Designing a minibinder against phosphoribosyl-ATP diphosphatase

Our target is phosphoribosyl-ATP diphosphatase, with this sequence: MKSLLADVAGFHQVCDLPVLAKPQFVPERAALRSALLAEECQETVDALARGDMEKIADGLADVIYVAIGTALEFGIPLERVWAEVHRSNMAKVDPVTGKVVKRSDGKVLKPEGWTPPDVLGALAVED

The minibinder we start from is: STEELKRRFRRAAKIAKQLAREASRAGAEDPNSPEFKELLRAFKRYAGEARRLFRELQRRASQ

Folding the sequences together gives this model.
């Protein structure tokens, strides 16, 4: 995660694209970043549908690049947010069985004491 | 040549920066407008070119 964040931040800096230090919604950038993300996602979905491995790989990298760029432009501390999401997902593992427990209908059950990702807390932390 | 790549990168990055400003204004007004869609397409082209050149320049610097 850190090396990818540094790469995209370096690119934004040399191109004078925004890199915000603190979380902030920037209304004038929202339409552009939304459209970029939607287009890269669609290109990747199309490549998956036709089985084009080269375009799948390129598309996945571009989706990640644009997602990180969007986080930078809105001051989102993506490493901290990622850590909370990952913790929340891994906390679904039952400590007794070492596996995620599922209902008969396939729905994932959460162990007692499981908590959702604290995204607001991640956004509030100062560097 | 590396010097040619640097010139191409600077040019593409400058154009992409200007297009980002124009696309942001157009998108804020109407994200469905033909103007925004055209600016978005142009921005994606020049930003993509700048990104490819930046990655190549980084690769050469690490050799």
């Amino acid at each position: 995660m850190k090396s990818l964040l540094a790469d995209v931040a370096g690119f934004h800096q040399v191109c004078d694209l925004p890199v915000l230090a603190k979380p902030q919604f920037v209304p004038e950038r929202a339409a552009l970043r939304s459209a970029l993300l939607a287009e890269e996602c669609q290109e990747t979905v199309d490549a998956l549908a036709r089985g084009d491995m080269e375009k799948i790989a390129d598309g996945l990298a571009d989706v990640i690049y644009v997602a990180i760029g969007t986080a930078l432009e809105f001051g989102i501390p993506l490493e901290r947010v990622w850590a909370e999401v990952h913790r929340s997902n891994m906390a679904k593992v039952d400590p007794v069985t070492g596996k995620v427990v599922k209902r008969s209908d396939g729905k994932v059950l959460k162990p007692e004491g499981w908590t959702p990702p604290d995204v607001l807390g991640a956004l509030a932390v100062e560097d | 040549s590396t010097e040619e790549l640097k010139r191409r990168f600077r040019r593409a990055a400058k154009i992409a920066k200007q297009l980002a400003r124009e696309a942001s204004r157009a998108g804020a007004e109407d994200p469905n407008s033909p103007e925004f869609k055209e600016l978005l397409r142009a921005f994606k082209r020049y930003a993509g070119e700048a990104r490819r050149l930046f990655r190549e320049l980084q690769r050469r610097a690490s050799q």

Every structure and binding outcome here is a model's prediction, and none is measured in an experiment.

We begin with F43T + A50S, a mutant that is expected to reduce affinity. In the starting design, our template for now, both positions lie on the binder's second helix, where Phe43 rests against the target's Leu36 and Ala50 against its Phe11. After the swaps, the model cannot place the binder with confidence. Putting hydroxyl groups against two hydrophobic residues, and losing an aromatic ring, is plausibly a poor trade, though we cannot divide the blame. The template stays.

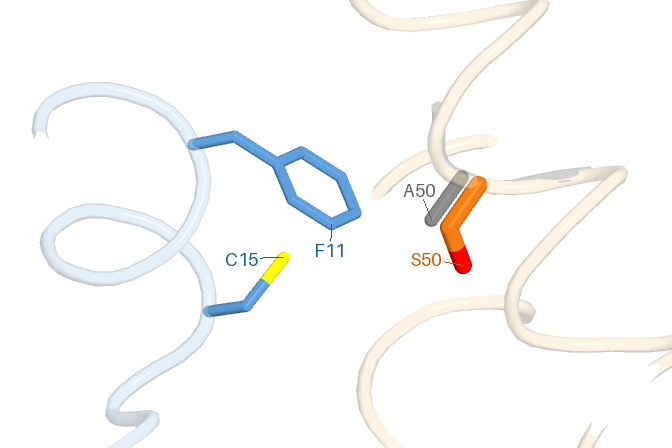
The A50S swap near target Phe11 and Cys15, with the old side chain in gray, the new one in orange and the target's residues in blue. Only one of the repeated predictions is pictured each time, with dashes for its possible hydrogen bonds; the text follows the consensus of the predictions, so the two can differ.

Next comes K17V, on the first helix, and predicted binding is about the same. The binder's Lys17 lies against the target's Asp16 and forms a salt bridge with it, whereas valine leans on the target's Leu17. Perhaps the hydrophobic contact makes up for the lost charge pair, or perhaps neither contributes much. We keep the lysine.

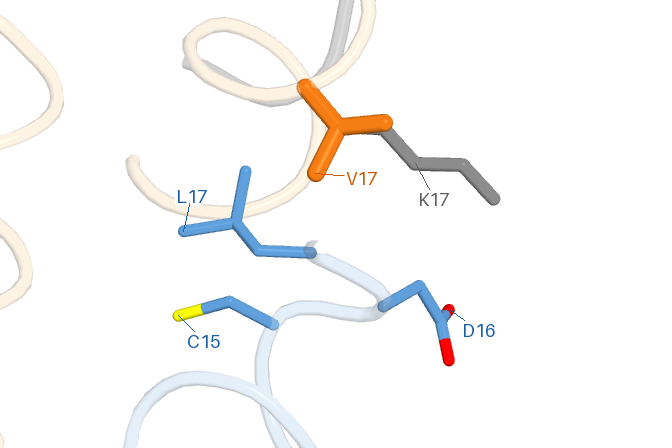
The K17V swap beside target Cys15, Asp16 and Leu17.

The mutant K17V + S24A also leaves expected affinity roughly unchanged. This time Val17 gives up the target's Asp16 for its Cys15. Farther along the first helix, the binder's Ser24 hydrogen bonds to the target's Arg29 and to the backbone of its Glu28, while alanine only grazes those residues and nearby Leu32. These polar contacts seem dispensable, possibly because water can satisfy the same groups. Neither swap is kept.

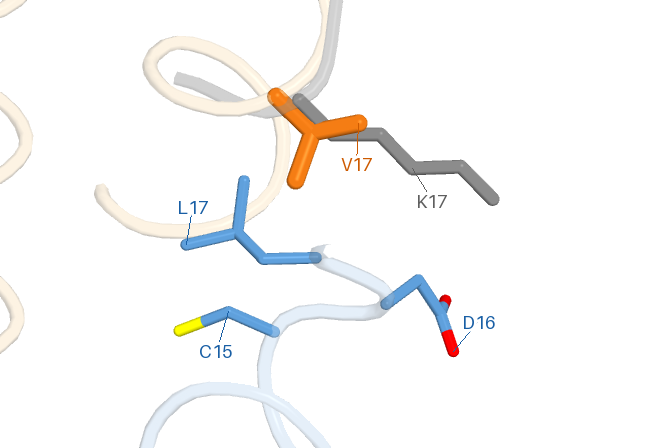
The K17V swap of this double mutant, with target Cys15, Asp16 and Leu17.

Now take K17R + F36R, which is predicted to destabilize the complex severely. The template's Lys17 pairs with target Asp16, and its Phe36, on the second helix, covers the target's Ala31, Leu32 and Ala35. The mutant has no reliable bound structure. Arginine preserves the charge at position 17, but at position 36 it brings a charge to a hydrophobic patch. That makes F36R the likelier culprit on chemical grounds, although the pair cannot prove it.

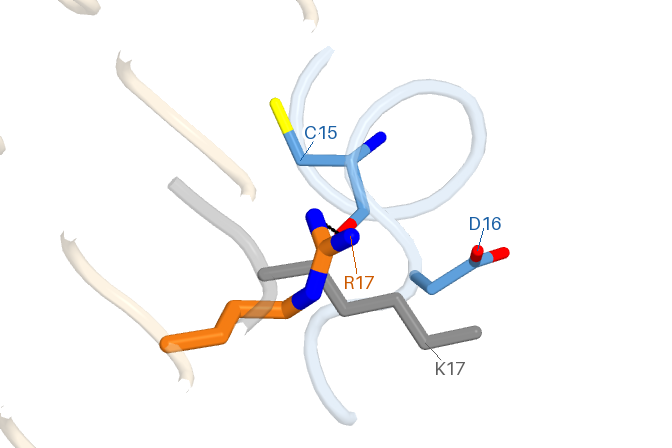
The K17R swap next to target Cys15 and Asp16.

With S24Y, we get a predicted gain. The binder's serine hydrogen bonds to target Glu28 and Arg29; the tyrosine instead lays its ring against the target's Arg29 and Leu32 and reaches Glu73 with a hydrogen bond. Elsewhere, binder Ala23 now meets target Leu32, and binder Phe43 meets target Leu17. Tyrosine probably suits this setting because it offers a broad nonpolar face together with a polar tip. This mutant becomes the template.

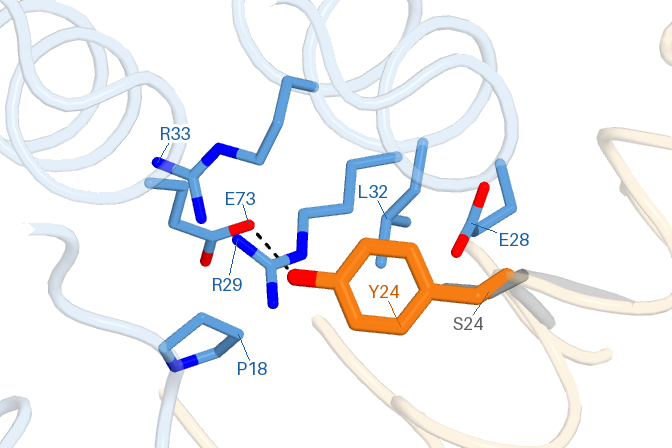
The S24Y swap among target residues including Glu28, Arg29, Leu32 and Glu73.

On that template, A13S + L40A makes no appreciable difference to predicted binding. On the first helix, Ala13 only brushes the target's Cys15, and serine sits more snugly against it. On the second, Leu40 contacts the target's Ala35, Leu36 and Glu39, while alanine just reaches its Leu32 and Leu36. The binder's Lys44 also settles against target Glu39. Either the leucine matters less than its contacts suggest, or the new contacts offset its loss. We carry neither swap forward.

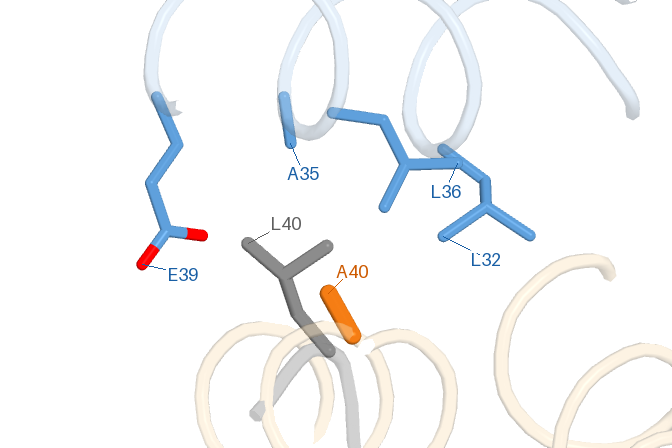
The L40A swap facing target Leu32, Ala35, Leu36 and Glu39.

The single swap G27M makes the design far less likely to bind, by the model. Gly27, on the binder's first helix, makes only glancing contact with the target's Ala31, and with methionine there the model finds no convincing way to dock the binder. A faint contact need not mean spare room: glycine may be what lets the two helices come so close.

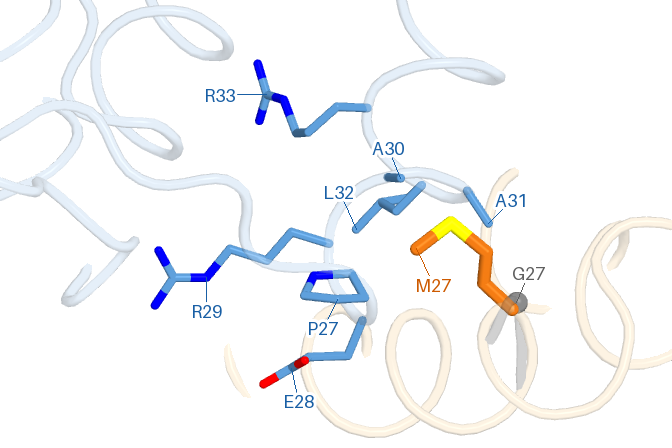
The G27M variant laid onto the earlier design's pose, beside the target stretch from Pro27 to Arg33.

Y24M + G27Y gives a large predicted loss. Methionine removes the binder's Tyr24, with its ring against target Arg29 and Leu32 and its hydrogen bond to Glu73, while a bulky tyrosine replaces the glycine facing target Ala31. The resulting complex is too uncertain for us to read contacts from it. Crowding at position 27 would agree with the previous mutant, but the change at position 24 may add to the damage.

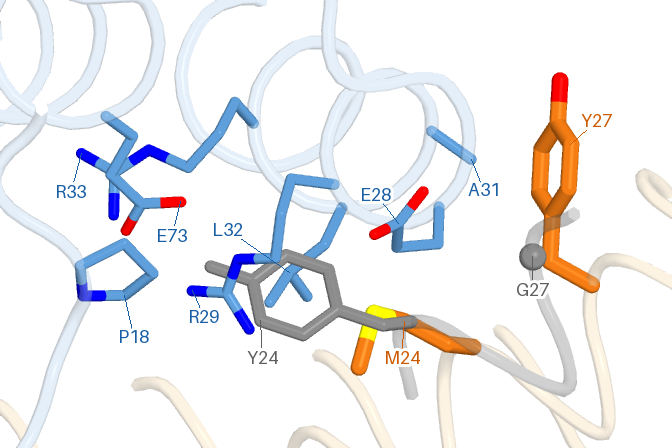
The Y24M + G27Y swaps with target residues including Arg29, Ala31, Leu32 and Glu73.

We turn to Y24K + K44R, which is expected to reduce affinity sharply. Again the binder gives up the tyrosine that engages target Arg29, Leu32 and Glu73. On the second helix, its Lys44 lies along the target's Leu36 and forms salt bridges with Glu39, Glu40 and Glu43. Arginine keeps that positive charge but spreads it over a wider, flatter group. With no trustworthy placement of the mutant, we cannot tell whether the lost ring, the reshaped charge or both are responsible.

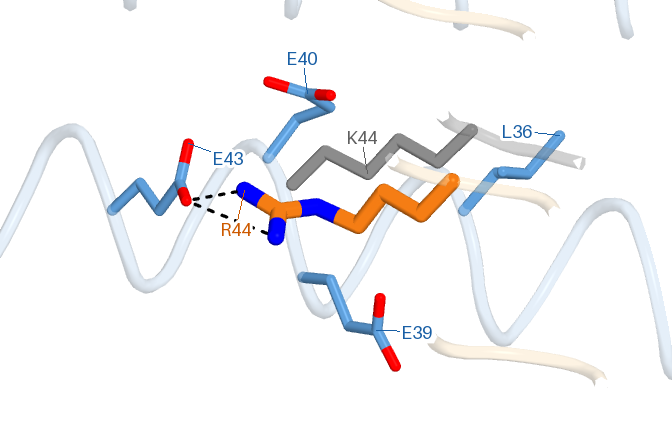
The K44R swap beside target Leu36, Glu39, Glu40 and Glu43.

For F36I + A50K, the prediction is a much less stable complex. The template's Phe36 spans target Ala31, Leu32 and Ala35, and its Ala50 sits against target Phe11; the mutant settles into no dependable arrangement. Isoleucine is still hydrophobic but may not cover what a flat ring covers, and lysine puts a long, charged chain where a methyl group fits. Either could be costly, and the S24Y design remains our template.

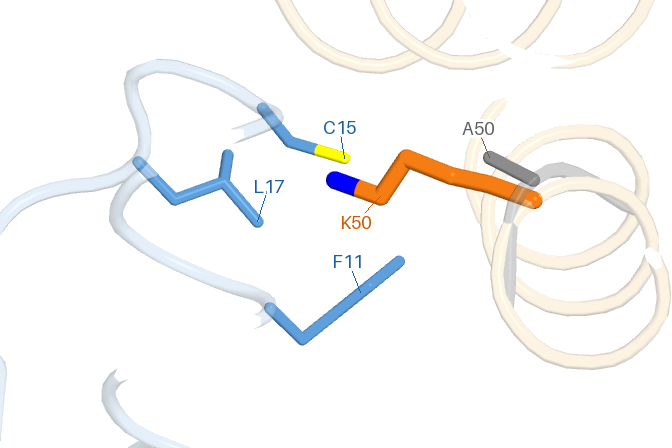
The A50K swap laid onto the earlier design's pose, near target Phe11, Cys15 and Leu17.

Next is A47F + F54Y, and it is expected to enhance affinity. Both positions are on the second helix. Ala47 hardly reaches the target's Phe11, whereas phenylalanine presses against its Phe11, Leu17 and Tyr65. At position 54, tyrosine keeps the old ring's contacts with target Phe11 and Val14 but loses Gly10. Meanwhile binder Phe9 picks up target Phe11, and binder Phe43 lets go of target Leu17. Filling a hydrophobic space with Phe47 is an appealing explanation, but the gain belongs to the pair, and both swaps enter the template.

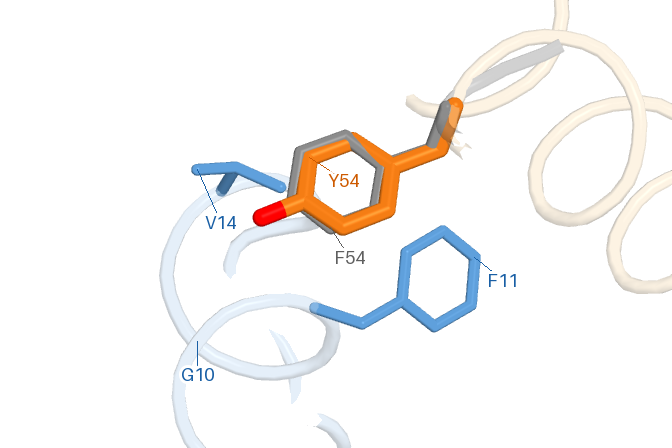
The F54Y swap alongside target Gly10, Phe11 and Val14.

G27A brings a large predicted loss. Like glycine, the alanine only skims the target's Ala31, and the differences appear around it. The binder's Ala23 and Phe36 both lose target Leu32, and its Ala28 loses target Glu28, although its Phe43 gains Leu32. It looks as though a single methyl group is enough to shift the binder against this target helix, which fits the idea of a tight approach. Glycine stays.

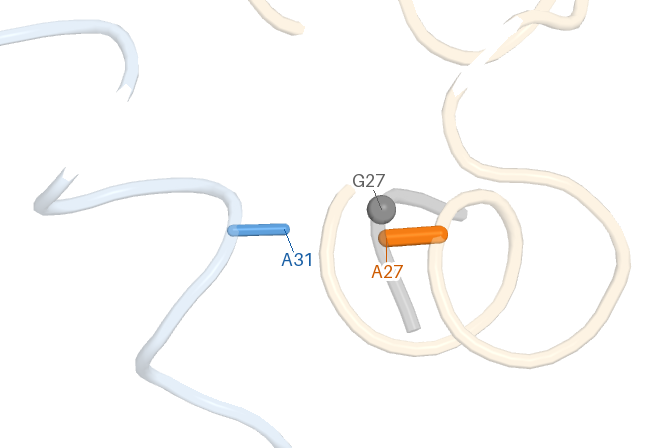
The G27A swap opposite target Ala31.

Now consider A20S + Y24A, which is predicted to stabilize the complex greatly. On the first helix, Ala20 lightly touches the target's Leu17 and Leu32, while serine there hydrogen bonds to the target's Arg29, with a backbone hydrogen bond as well. Tyr24, which in this template lies against target Glu28, Arg29 and Leu32 and bonds to Glu73, shrinks to an alanine resting on Leu32. The binder's Ala23, Ala28 and Phe36 also lose their respective contacts with target Leu32, Glu28 and Ala31.

So a design can shed contacts and still improve. Perhaps removing the ring lets the target's Arg29 reach the new serine. Alanine at position 24 brings no gain in the earlier K17V + S24A mutant, which points toward Ser20 or the combination, though neither swap is isolated here. We adopt both as the new template.

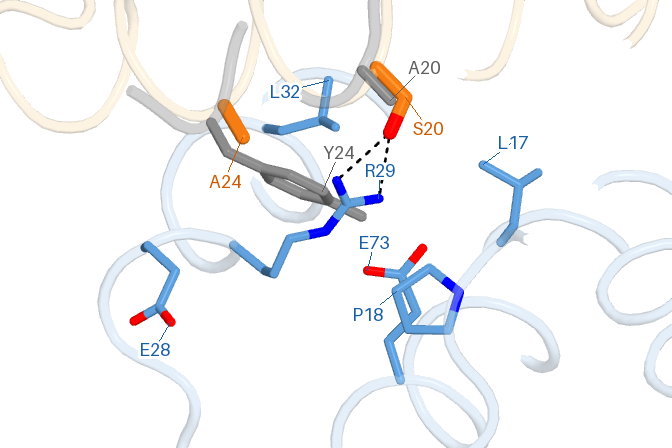
The A20S + Y24A swaps among target residues including Leu17, Glu28, Arg29, Leu32 and Glu73.

With A24F, the model finds binding far less likely. The binder's Ala24 fits against target Leu32, and with phenylalanine no clear bound structure emerges. Size alone cannot be the reason, since tyrosine here improves on the starting serine. Phenylalanine lacks the hydroxyl that can bond to target Glu73, and a ring may now also intrude on the link between binder Ser20 and target Arg29. What a position accepts seems to depend on its neighbors.

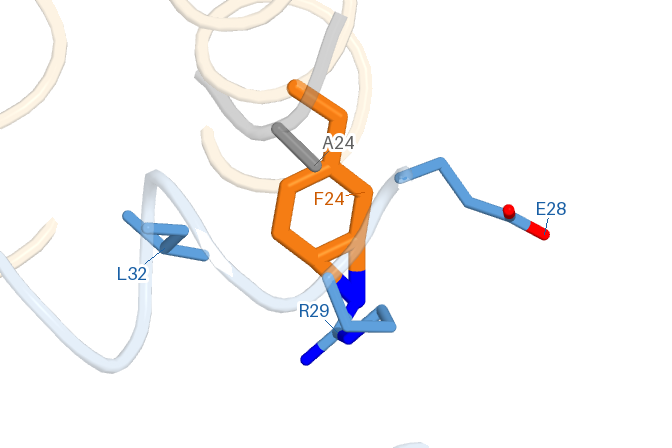
The A24F swap near target Glu28, Arg29 and Leu32.

The swap F47L leaves predicted affinity about level. The binder's Phe47 touches the target's Phe11, Leu17 and Tyr65, and leucine keeps only Phe11. Nearby, binder Phe43 gains target Leu32, while binder Leu40 loses target Ala35. Apparently an aromatic ring is not essential here, and a hydrophobic side chain that reaches Phe11 may be enough. The template keeps its phenylalanine.

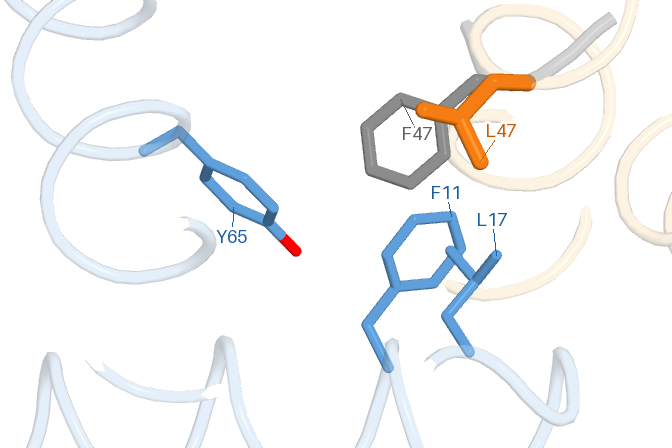
The F47L swap facing target Phe11, Leu17 and Tyr65.

S20L is expected to reduce affinity drastically. The binder's Ser20 hydrogen bonds to target Arg29, and the leucine mutant cannot be positioned with any certainty. Leucine has no hydroxyl and is much larger, so it may both remove a polar partner and crowd the arginine. This supports a small polar residue at position 20, without separating size from hydrogen bonding.

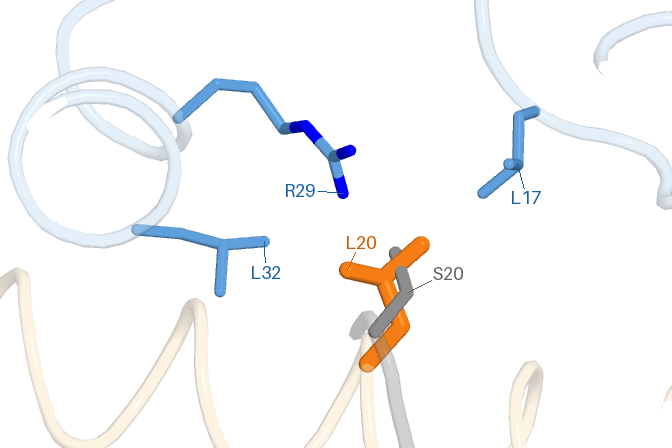
The S20L swap beside target Leu17, Arg29 and Leu32.

Then we have G27N + F47I, a heavy predicted loss. The template has Gly27 just touching target Ala31 and Phe47 against target Phe11, Leu17 and Tyr65, but the mutant yields no credible complex. Isoleucine branches close to the backbone and may fit less well than leucine. Still, asparagine is the stronger suspect, because every other mutant that replaces Gly27 also fares much worse. We keep neither swap.

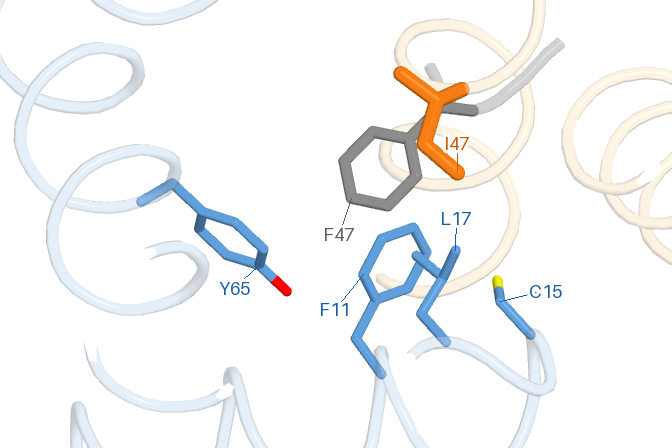
The F47I swap with target Phe11, Cys15, Leu17 and Tyr65.

The best design overall carries A20S + S24A + A47F + F54Y relative to the start. It is predicted to bind far better, with a confidently modelled interface, and its sequence is: STEELKRRFRRAAKIAKQLSREAARAGAEDPNSPEFKELLRAFKRYFGEARRLYRELQRRASQ

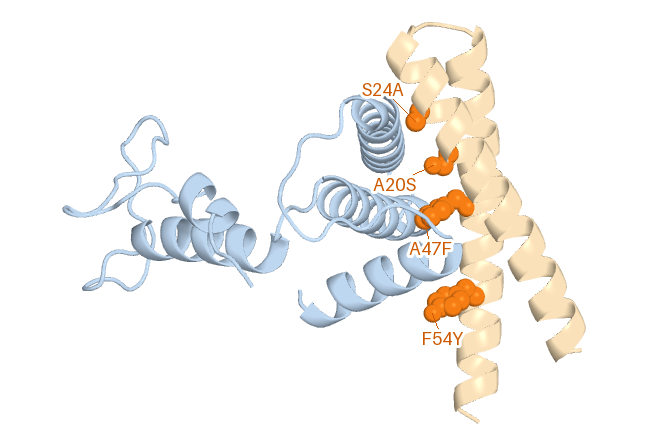
The whole final complex, with the target in pale blue, the binder in pale orange and the side chains that differ from the start as orange spheres.

So what does this target want? The predictions favor hydrophobic cover over two regions. Around the target's Phe11, Val14, Cys15, Leu17 and Tyr65, the binder supplies rings at Phe9, Phe47 and Tyr54, and small side chains at Ala13 and Ala50; leucine serves about as well at position 47. Along the target's Leu32, Ala35 and Leu36, it supplies Phe36, Leu40 and Phe43, of which Leu40 appears the most forgiving.

The favored design also sets positive charges against the target's acids: binder Lys44 against Glu39, Glu40 and Glu43, binder Arg51 against Asp62, and binder Lys17 against Asp16. Of these, Lys17 can give way to valine at no evident predicted cost, Lys44 is never changed alone, and Arg51 is untested. Facing the target's Arg29, Ala31 and Leu32, the predictions most favor small binder residues: a hydrogen-bonding serine at position 20, alanine at 24 and glycine at 27.

They argue against replacing Gly27, even with alanine, and against bulky hydrophobic residues at position 20 or, once Ser20 is present, at 24. More tentatively, since the evidence comes from paired swaps, they argue against giving up the rings at positions 36 and 43 or putting a polar or charged side chain at position 50.